The target is a pentapeptide repeat-containing protein from Bacteroidota, possibly a single domain of it.

Target sequence: MKANTSDTYFEGRVFTGKDLSEQPLASGEYENCRFTGGNLSESDLSGITFTSCRFEGCDLSMAKLRNTAIRETTFVECKLLGLHFEDCNPFLFGANFTSCDLSMASFFRCKLKGASLINCRLHEVDFTEADLQTVIFKGSDLSGATFDTTNLSGADFSDAIGYIIDPVKNKIAKARFSSDGLAGLLTGFKIVVEG

Starting minibinder: MKRKVSEDKFRQFRRYLYQAIKAKNEEERQKILENIKELLKDMDKEDLEAVKEEMEDYMEDFREYNPDDPELEEVLEEIKELIEEALRRR

Folding the sequences together gives this model.
Amino acid sequence: MKANTSDTYFEGRVFTGKDLSEQPLASGEYENCRFTGGNLSESDLSGITFTSCRFEGCDLSMAKLRNTAIRETTFVECKLLGLHFEDCNPFLFGANFTSCDLSMASFFRCKLKGASLINCRLHEVDFTEADLQTVIFKGSDLSGATFDTTNLSGADFSDAIGYIIDPVKNKIAKARFSSDGLAGLLTGFKIVVEG
Amino acid sequence: MKRKVSEDKFRQFRRYLYQAIKAKNEEERQKILENIKELLKDMDKEDLEAVKEEMEDYMEDFREYNPDDPELEEVLEEIKELIEEALRRR
């Protein structure tokens, strides 16, 4: 009989790092809430719904996201290491990231059409089979990120670095690349790039 | 790359969709459905086809998330029909 935690609803609240260090984040629904400076690393966020929320300066590294709903939610200056976003509830999944560290995270088969991943560290992120149409990667470091069977149509890689993307295995029509990043599209041809 | 105006319309469509799903009564839901109908009138055929594809993706995700919610299914089907009707008028 733990149903009362599923009935918890917060709207328009601000949760600070002190608030989050004193009490675990209650299971339930959070709408239009802000989370600032909190350490939620390794937290069990399973089944929680975040709608139109904003995480600022938070650490959610290695948190559990089983059936976590993330909808119209923004992460700014967050540590999001090793998160498995494919474990989220897929219905209306929508997230934007600015200046976040998402290293080792996975967006396997996630739908992120139109999302922003701006100025992020995306080291070794798995985007296999993701829908990343028109996603903005501006300023992000994609070293070691995996793109396989990924829809990158119209994606913006301006000022992004470190990407290796096989044009045969991925959809890249109308994607934007800087000229100094083009070698990352040719790696599958095993050419030697001098310079 | 899609024009910024089209992206704004898609964003507004998603917001209305969320509102319709969360509507607390039939009167509120009908107001939101009318807003969706008006938004769809401002879209050209290409935008409407993109919204139709998005709606089909949402319905696939709905079946994975909660297949035993007939009230929500009815709301999603109503929105899908509004999109199809708007396409038929093009």

All structures and binding outcomes here are computed predictions rather than measurements.

## Round 1

Q: The binder's Asp57, in helix 3, sits near a like charge, the target's Asp131. What does glutamate in place of Asp57 do?

A: Predicted binding is about the same, so the starting design stays. Glutamate is longer but still negative and still near Asp131, which probably leaves any repulsion intact.

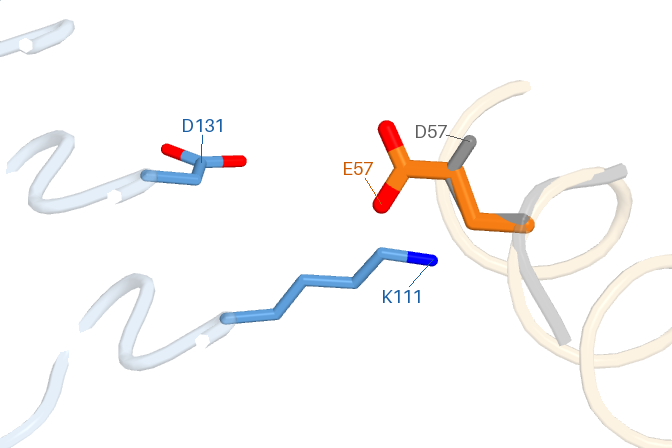
Glutamate in place of Asp57 near the target's Lys111 and Asp131, with the old side chain gray, the new one orange and target residues blue. Throughout, dashed lines are the polar contacts of just the one model drawn; the text follows the consensus of the predictions, so the two can differ.

## Round 2

Q: The binder's Tyr18, in helix 1, rests on the target's Thr51. Its Asp61, in helix 3, lies against the target's Pro90 and Phe91 and forms a salt bridge with Lys111. How does the design fare with asparagine in place of Tyr18 and phenylalanine in place of Asp61?

A: It ranks worse, and both replacements are dropped. No reliable bound structure emerges. Losing either the aromatic ring or the charge pair could be responsible.

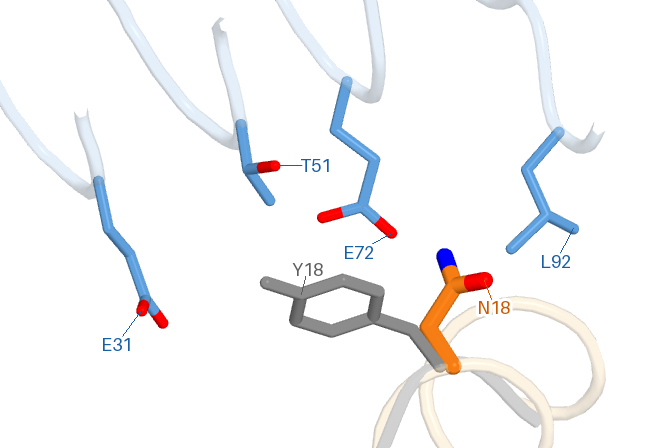
Asparagine in place of Tyr18, overlaid on the earlier pose, with the target's Glu31, Thr51, Glu72 and Leu92.

## Round 3

Q: The binder's Leu17, in helix 1, touches the target's Leu92, while Glu64, in helix 3, has no steady partner. What follows from isoleucine in place of each?

A: The ranking hardly moves, and neither is kept. Ile17 still meets the target's Leu92, suggesting that either greasy side chain serves, and Ile64 finds no lasting contact.

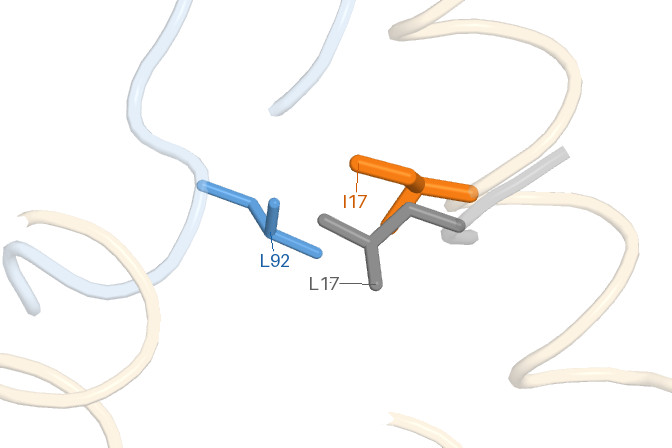
Isoleucine in place of Leu17 beside the target's Leu92.

## Round 4

Q: In the binder's helix 3, Asp61 pairs with the target's Lys111 and Tyr65 leans on the target's Asn89. What happens with tyrosine in place of Asp61 and tryptophan in place of Tyr65?

A: The pair is predicted to impair binding and is discarded. The binder's placement becomes uncertain. Larger rings may crowd this target loop, and tyrosine cannot supply the salt bridge.

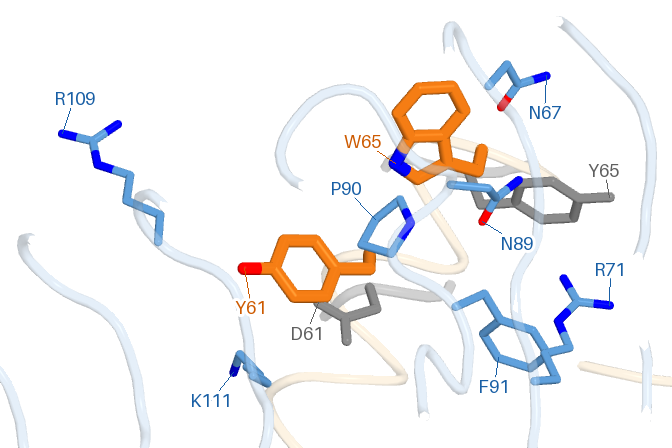
Tyrosine in place of Asp61 and tryptophan in place of Tyr65, near the target's Asn89, Pro90, Phe91 and Lys111.

## Round 5

Q: The binder's Lys2 lies in a loop with no consistent target contact. Does arginine in place of Lys2 matter?

A: No real change in affinity is expected, and lysine stays. Arginine keeps the charge and likewise has no stable partner.

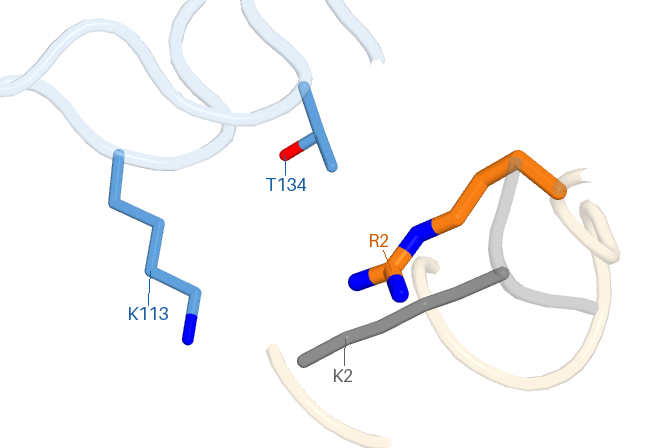
Arginine in place of Lys2, with the target's Lys113 and Thr134.

## Round 6

Q: The binder takes glutamine in place of Glu7, lysine in place of Arg14, phenylalanine in place of Tyr65 and valine in place of Leu72. Glu7 grazes the target's Thr134, Arg14 has no steady partner, Tyr65 meets the target's Asn89, and Leu72, in helix 4, brushes the target's Phe91. What is the net effect?

A: The variant ranks about level and is not adopted. Gln7 hydrogen-bonds to the target's Thr134 and Lys14 to its Phe93 backbone. Phe65 rests on the target's Pro90, and Val72 loses touch.

Elsewhere, the binder's Tyr18 and Asn66 gain hydrogen bonds to the target's Thr51 and Asn89, while its Lys22 loses a salt bridge to the target's Glu31. Gains and losses may cancel.

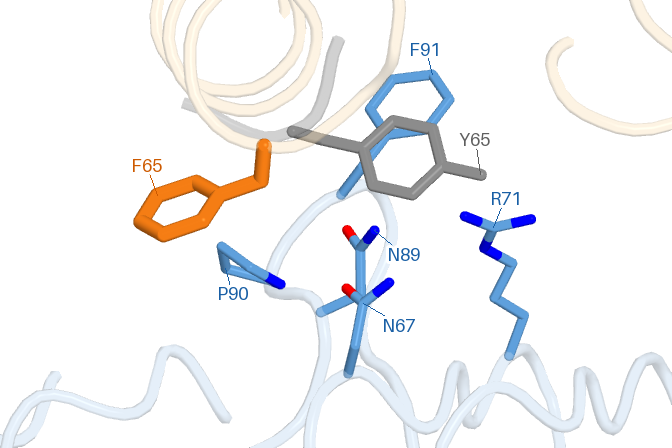
Phenylalanine in place of Tyr65 near the target's Asn89, Pro90 and Phe91.

## Round 7

Q: The binder's Arg15, in helix 1, forms a salt bridge with the target's Glu72, and its Tyr65 contacts the target's Asn89. What about lysine in place of Arg15 and leucine in place of Tyr65?

A: This design is predicted to bind worse and is set aside, with no dependable pose to inspect. Lysine preserves the charge, so the lost ring at 65 is a plausible cause, though it is not tested alone.

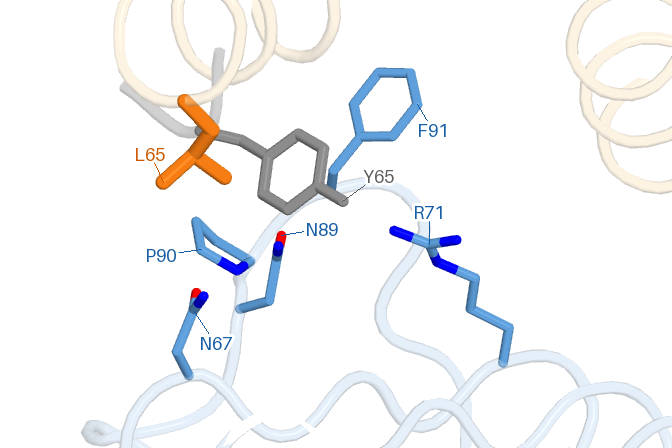
Leucine in place of Tyr65 near the target's Asn89, Pro90 and Phe91.

## Round 8

Q: The binder's Ile21, in helix 1, and Phe62, in helix 3, both press on the target's Phe91. What comes of asparagine in place of Ile21 and serine in place of Phe62?

A: Together they are expected to hurt, and both are dropped. Where the binder sits becomes unclear. Small polar side chains probably make poor cover for the target's hydrophobic ring.

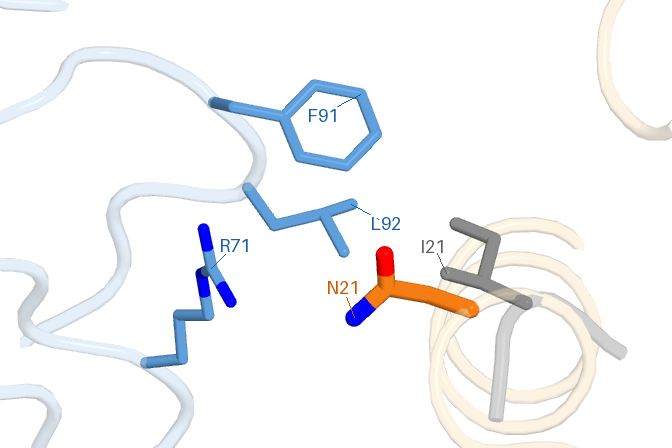
Asparagine in place of Ile21, with the target's Arg71, Phe91 and Leu92.

## Round 9

Q: The binder's Arg14, in helix 1, has no firm target contact. What does lysine in place of Arg14 do on its own?

A: Predicted binding is essentially unchanged, so the starting design remains the best design so far. Lysine only skims the target's Glu72, Phe93 and Gly94, apparently too lightly to matter.

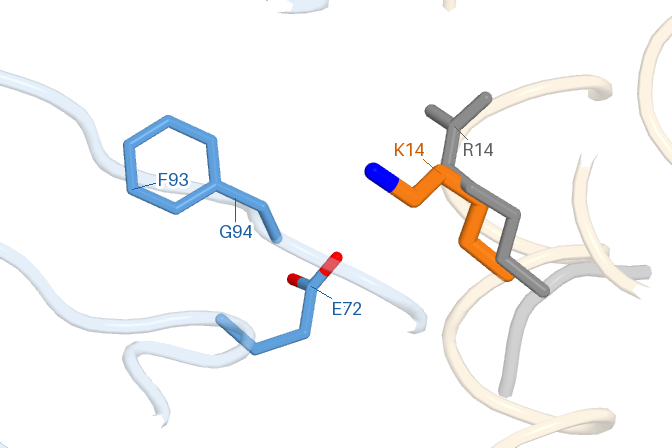
Lysine in place of Arg14 near the target's Glu72, Phe93 and Gly94.

## Round 10

Q: The binder receives tryptophan in place of Tyr18, serine in place of Asp61, lysine in place of Glu64 and tryptophan in place of Tyr65. Tyr18 touches the target's Thr51, Asp61 its Pro90, Phe91 and Lys111, and Tyr65 its Asn89, while Glu64 is unengaged. How does this set rank?

A: It ranks worse and is not kept. Without a trustworthy pose the cause is open, but as in rounds 2 and 4, the charge that pairs with the target's Lys111 is gone.

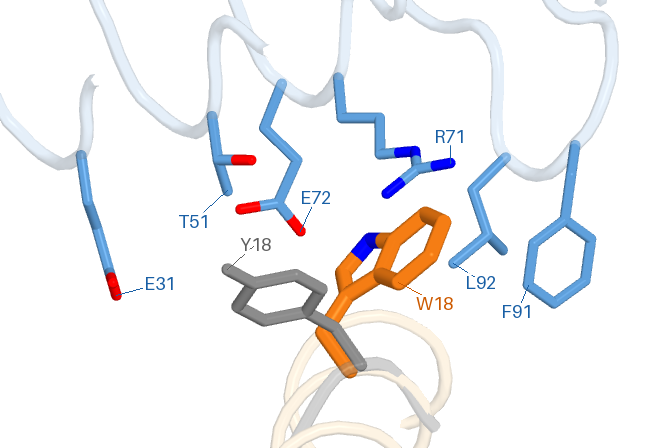
Tryptophan in place of Tyr18, overlaid on the earlier pose, with target residues including Thr51, Arg71, Glu72 and Leu92.

## Round 11

Q: The binder's helix 1 gets serine in place of Glu7, glycine in place of Arg11 and serine in place of Arg15, and a loop gets glutamate in place of Asn66. Glu7 grazes the target's Thr134 and Arg15 pairs with its Glu72, while the other two have no steady contacts. What results?

A: The set is predicted to improve binding, and all four carry forward in the best design so far. The pose shifts, and the new helix 1 residues have no lasting partners. Glu66 forms a salt bridge with the target's Arg71, hydrogen-bonds to its Asn89 and lies against its Phe91.

These contacts may explain the gain, although no replacement is isolated. The Arg15 salt bridge appears dispensable here.

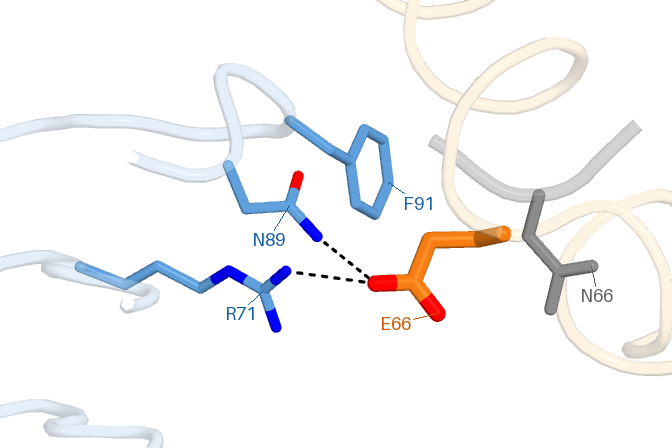
Glutamate in place of Asn66, with the target's Arg71, Asn89 and Phe91.

## Round 12

Q: The binder's Tyr58, in helix 3, rests against the target's Leu92. What is the effect of serine in place of Tyr58?

A: The design is predicted to bind far better and becomes the best design so far. Serine only brushes the target's Phe91 and Leu92, so its own contacts do not explain the gain. Perhaps the bulky tyrosine keeps neighboring residues from settling onto the target.

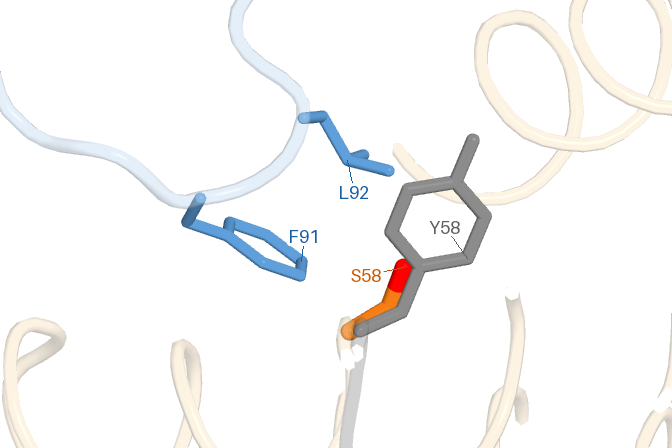
Serine in place of Tyr58 beside the target's Phe91 and Leu92.

## Round 13

Q: The binder's Lys24, in a loop, lightly touches the target's Tyr9, and its Phe62 sits on the target's Phe91. How do valine in place of Lys24 and glutamine in place of Phe62 fare?

A: They are expected to reduce affinity, and neither stays. Val24 has no steady contact, while Gln62 still meets the target's Phe91, probably less favorably than an aromatic ring does.

Other changes evidently fail to compensate. The binder's Ser15 hydrogen-bonds to the target's Glu72, its Glu53 and Ala50 backbone engage the target's Lys113, and its Arg3 leaves the like-charged target Arg176.

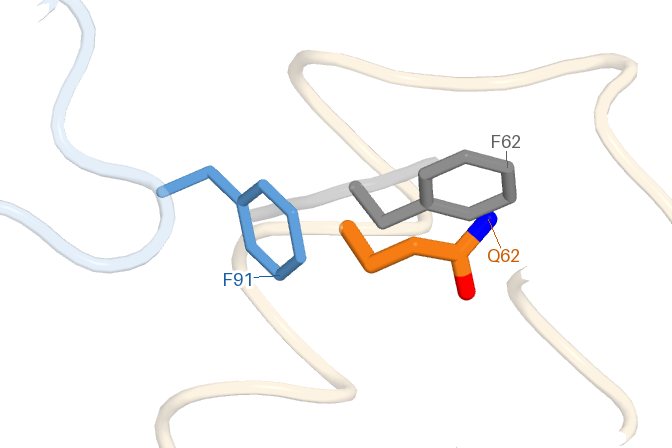
Glutamine in place of Phe62 beside the target's Phe91.

## Round 14

Q: The binder's Leu40, in helix 2, has no regular target contact, and its Asp57 now forms a salt bridge with the target's Lys111. What happens with alanine in place of Leu40 and tryptophan in place of Asp57?

A: This variant ranks better, and both replacements join the best design so far. Trp57 lies against the target's Lys111, Ala40 stays out of contact, and the binder's Arg3 is no longer near the target's Arg176. A broad ring suits lysine's long chain and positive tip, so tryptophan is the likelier contributor, though it is not tested alone.

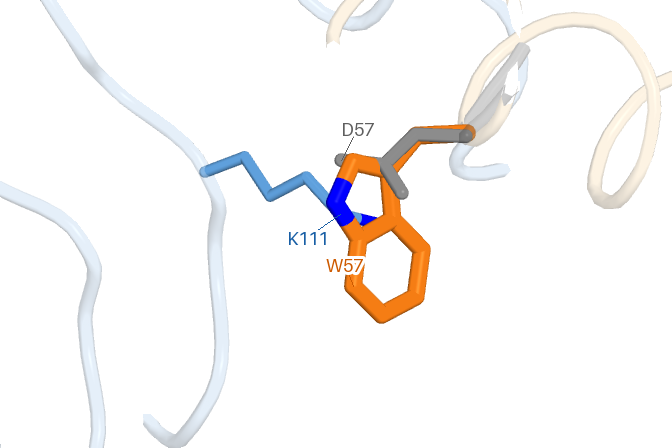
Tryptophan in place of Asp57 beside the target's Lys111.

## Round 15

Q: The binder's Tyr18 now lies across the target's Arg71, Glu72 and Leu92 and hydrogen-bonds to the Leu92 backbone. Its Phe62 contacts the target's Phe91. What follows from glycine in place of Tyr18 and tyrosine in place of Phe62?

A: Predicted binding is far worse, and the pair is discarded. Gly18 merely grazes the target's Glu72, whereas Tyr62 stays on its Phe91. The stripped side chain at 18 is the likelier cause, and glycine may also loosen the helix.

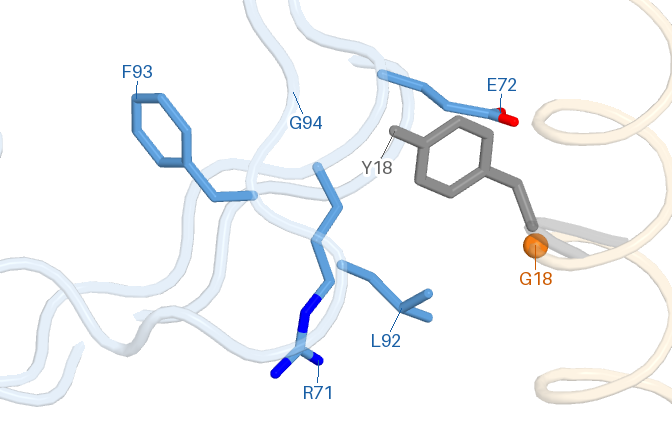
Glycine in place of Tyr18, with the target's Arg71, Glu72, Leu92, Phe93 and Gly94.

## Round 16

Q: The binder's Ile21 touches the target's Phe91 and Leu92, and its Ala50, in helix 3, brushes the target's Lys113. What do valine in place of Ile21 and glycine in place of Ala50 do?

A: They are expected to hurt and are not kept. Both positions retain their partners, but the binder's Lys22 loses its contacts with the target's Thr51, Ser52 and Glu72. A shorter side chain at 21 or a more flexible helix at 50 may alter how the binder sits.

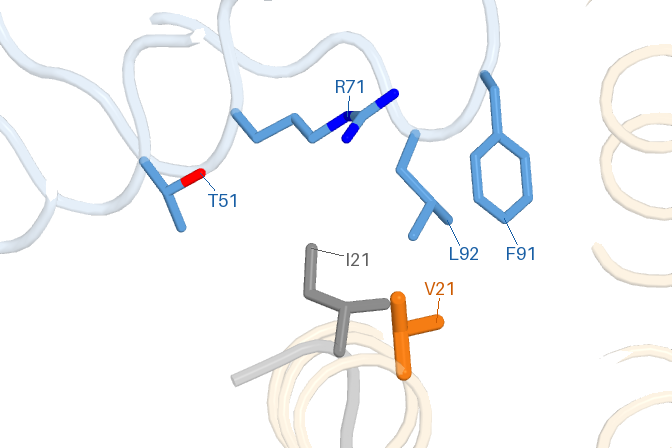
Valine in place of Ile21, with the target's Thr51, Arg71, Phe91 and Leu92.

## What the predictions favor

The best design overall comes from round 14 and ranks far better than the start, with a confidently predicted interface. It carries Ser7, Gly11, Ser15, Ala40, Trp57, Ser58 and Glu66.

Final sequence: MKRKVSSDKFGQFRSYLYQAIKAKNEEERQKILENIKELAKDMDKEDLEAVKEEMEWSMEDFREYEPDDPELEEVLEEIKELIEEALRRR

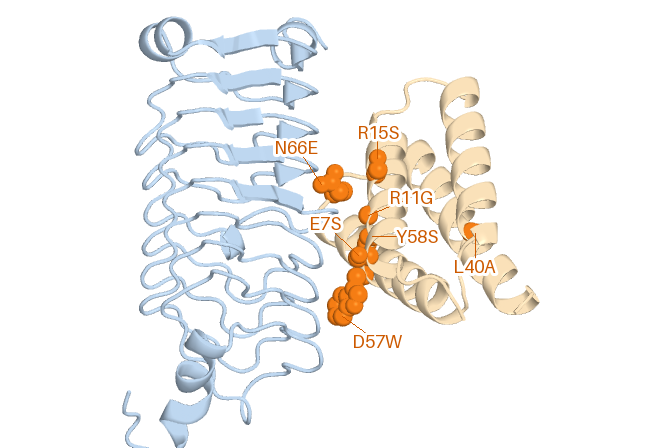
The final complex, with the target pale blue, the binder pale orange and side chains that differ from the start as orange spheres.

The predictions favor hydrophobic cover for the target's Phe91 and Leu92, supplied by the binder's Leu17, Ile21, Phe62 and Leu76, with small serine preferred to tyrosine at 58. Aromatic residues surround this core: the binder's Tyr18 spans the target's Arg71, Glu72 and Leu92, while its Tyr65, Trp57 and Phe10 rest on the target's Pro90, Lys111 and Lys113, respectively.

Complementary charges complete the modelled interface. The binder's acidic Asp61 and Glu66 pair with the target's Lys111 and Arg71. Its Lys22 pairs with the target's Glu72, its Lys24 pairs with the target's Glu11 and Glu31, and its Arg14 hydrogen-bonds to the target's backbone at Leu92 and Phe93.

The predictions argue against restoring tyrosine at binder position 58. Because the evidence comes from combined replacements, they argue more tentatively against replacing Tyr18, Asp61 or Phe62, shrinking Ile21, or putting leucine or tryptophan at 65.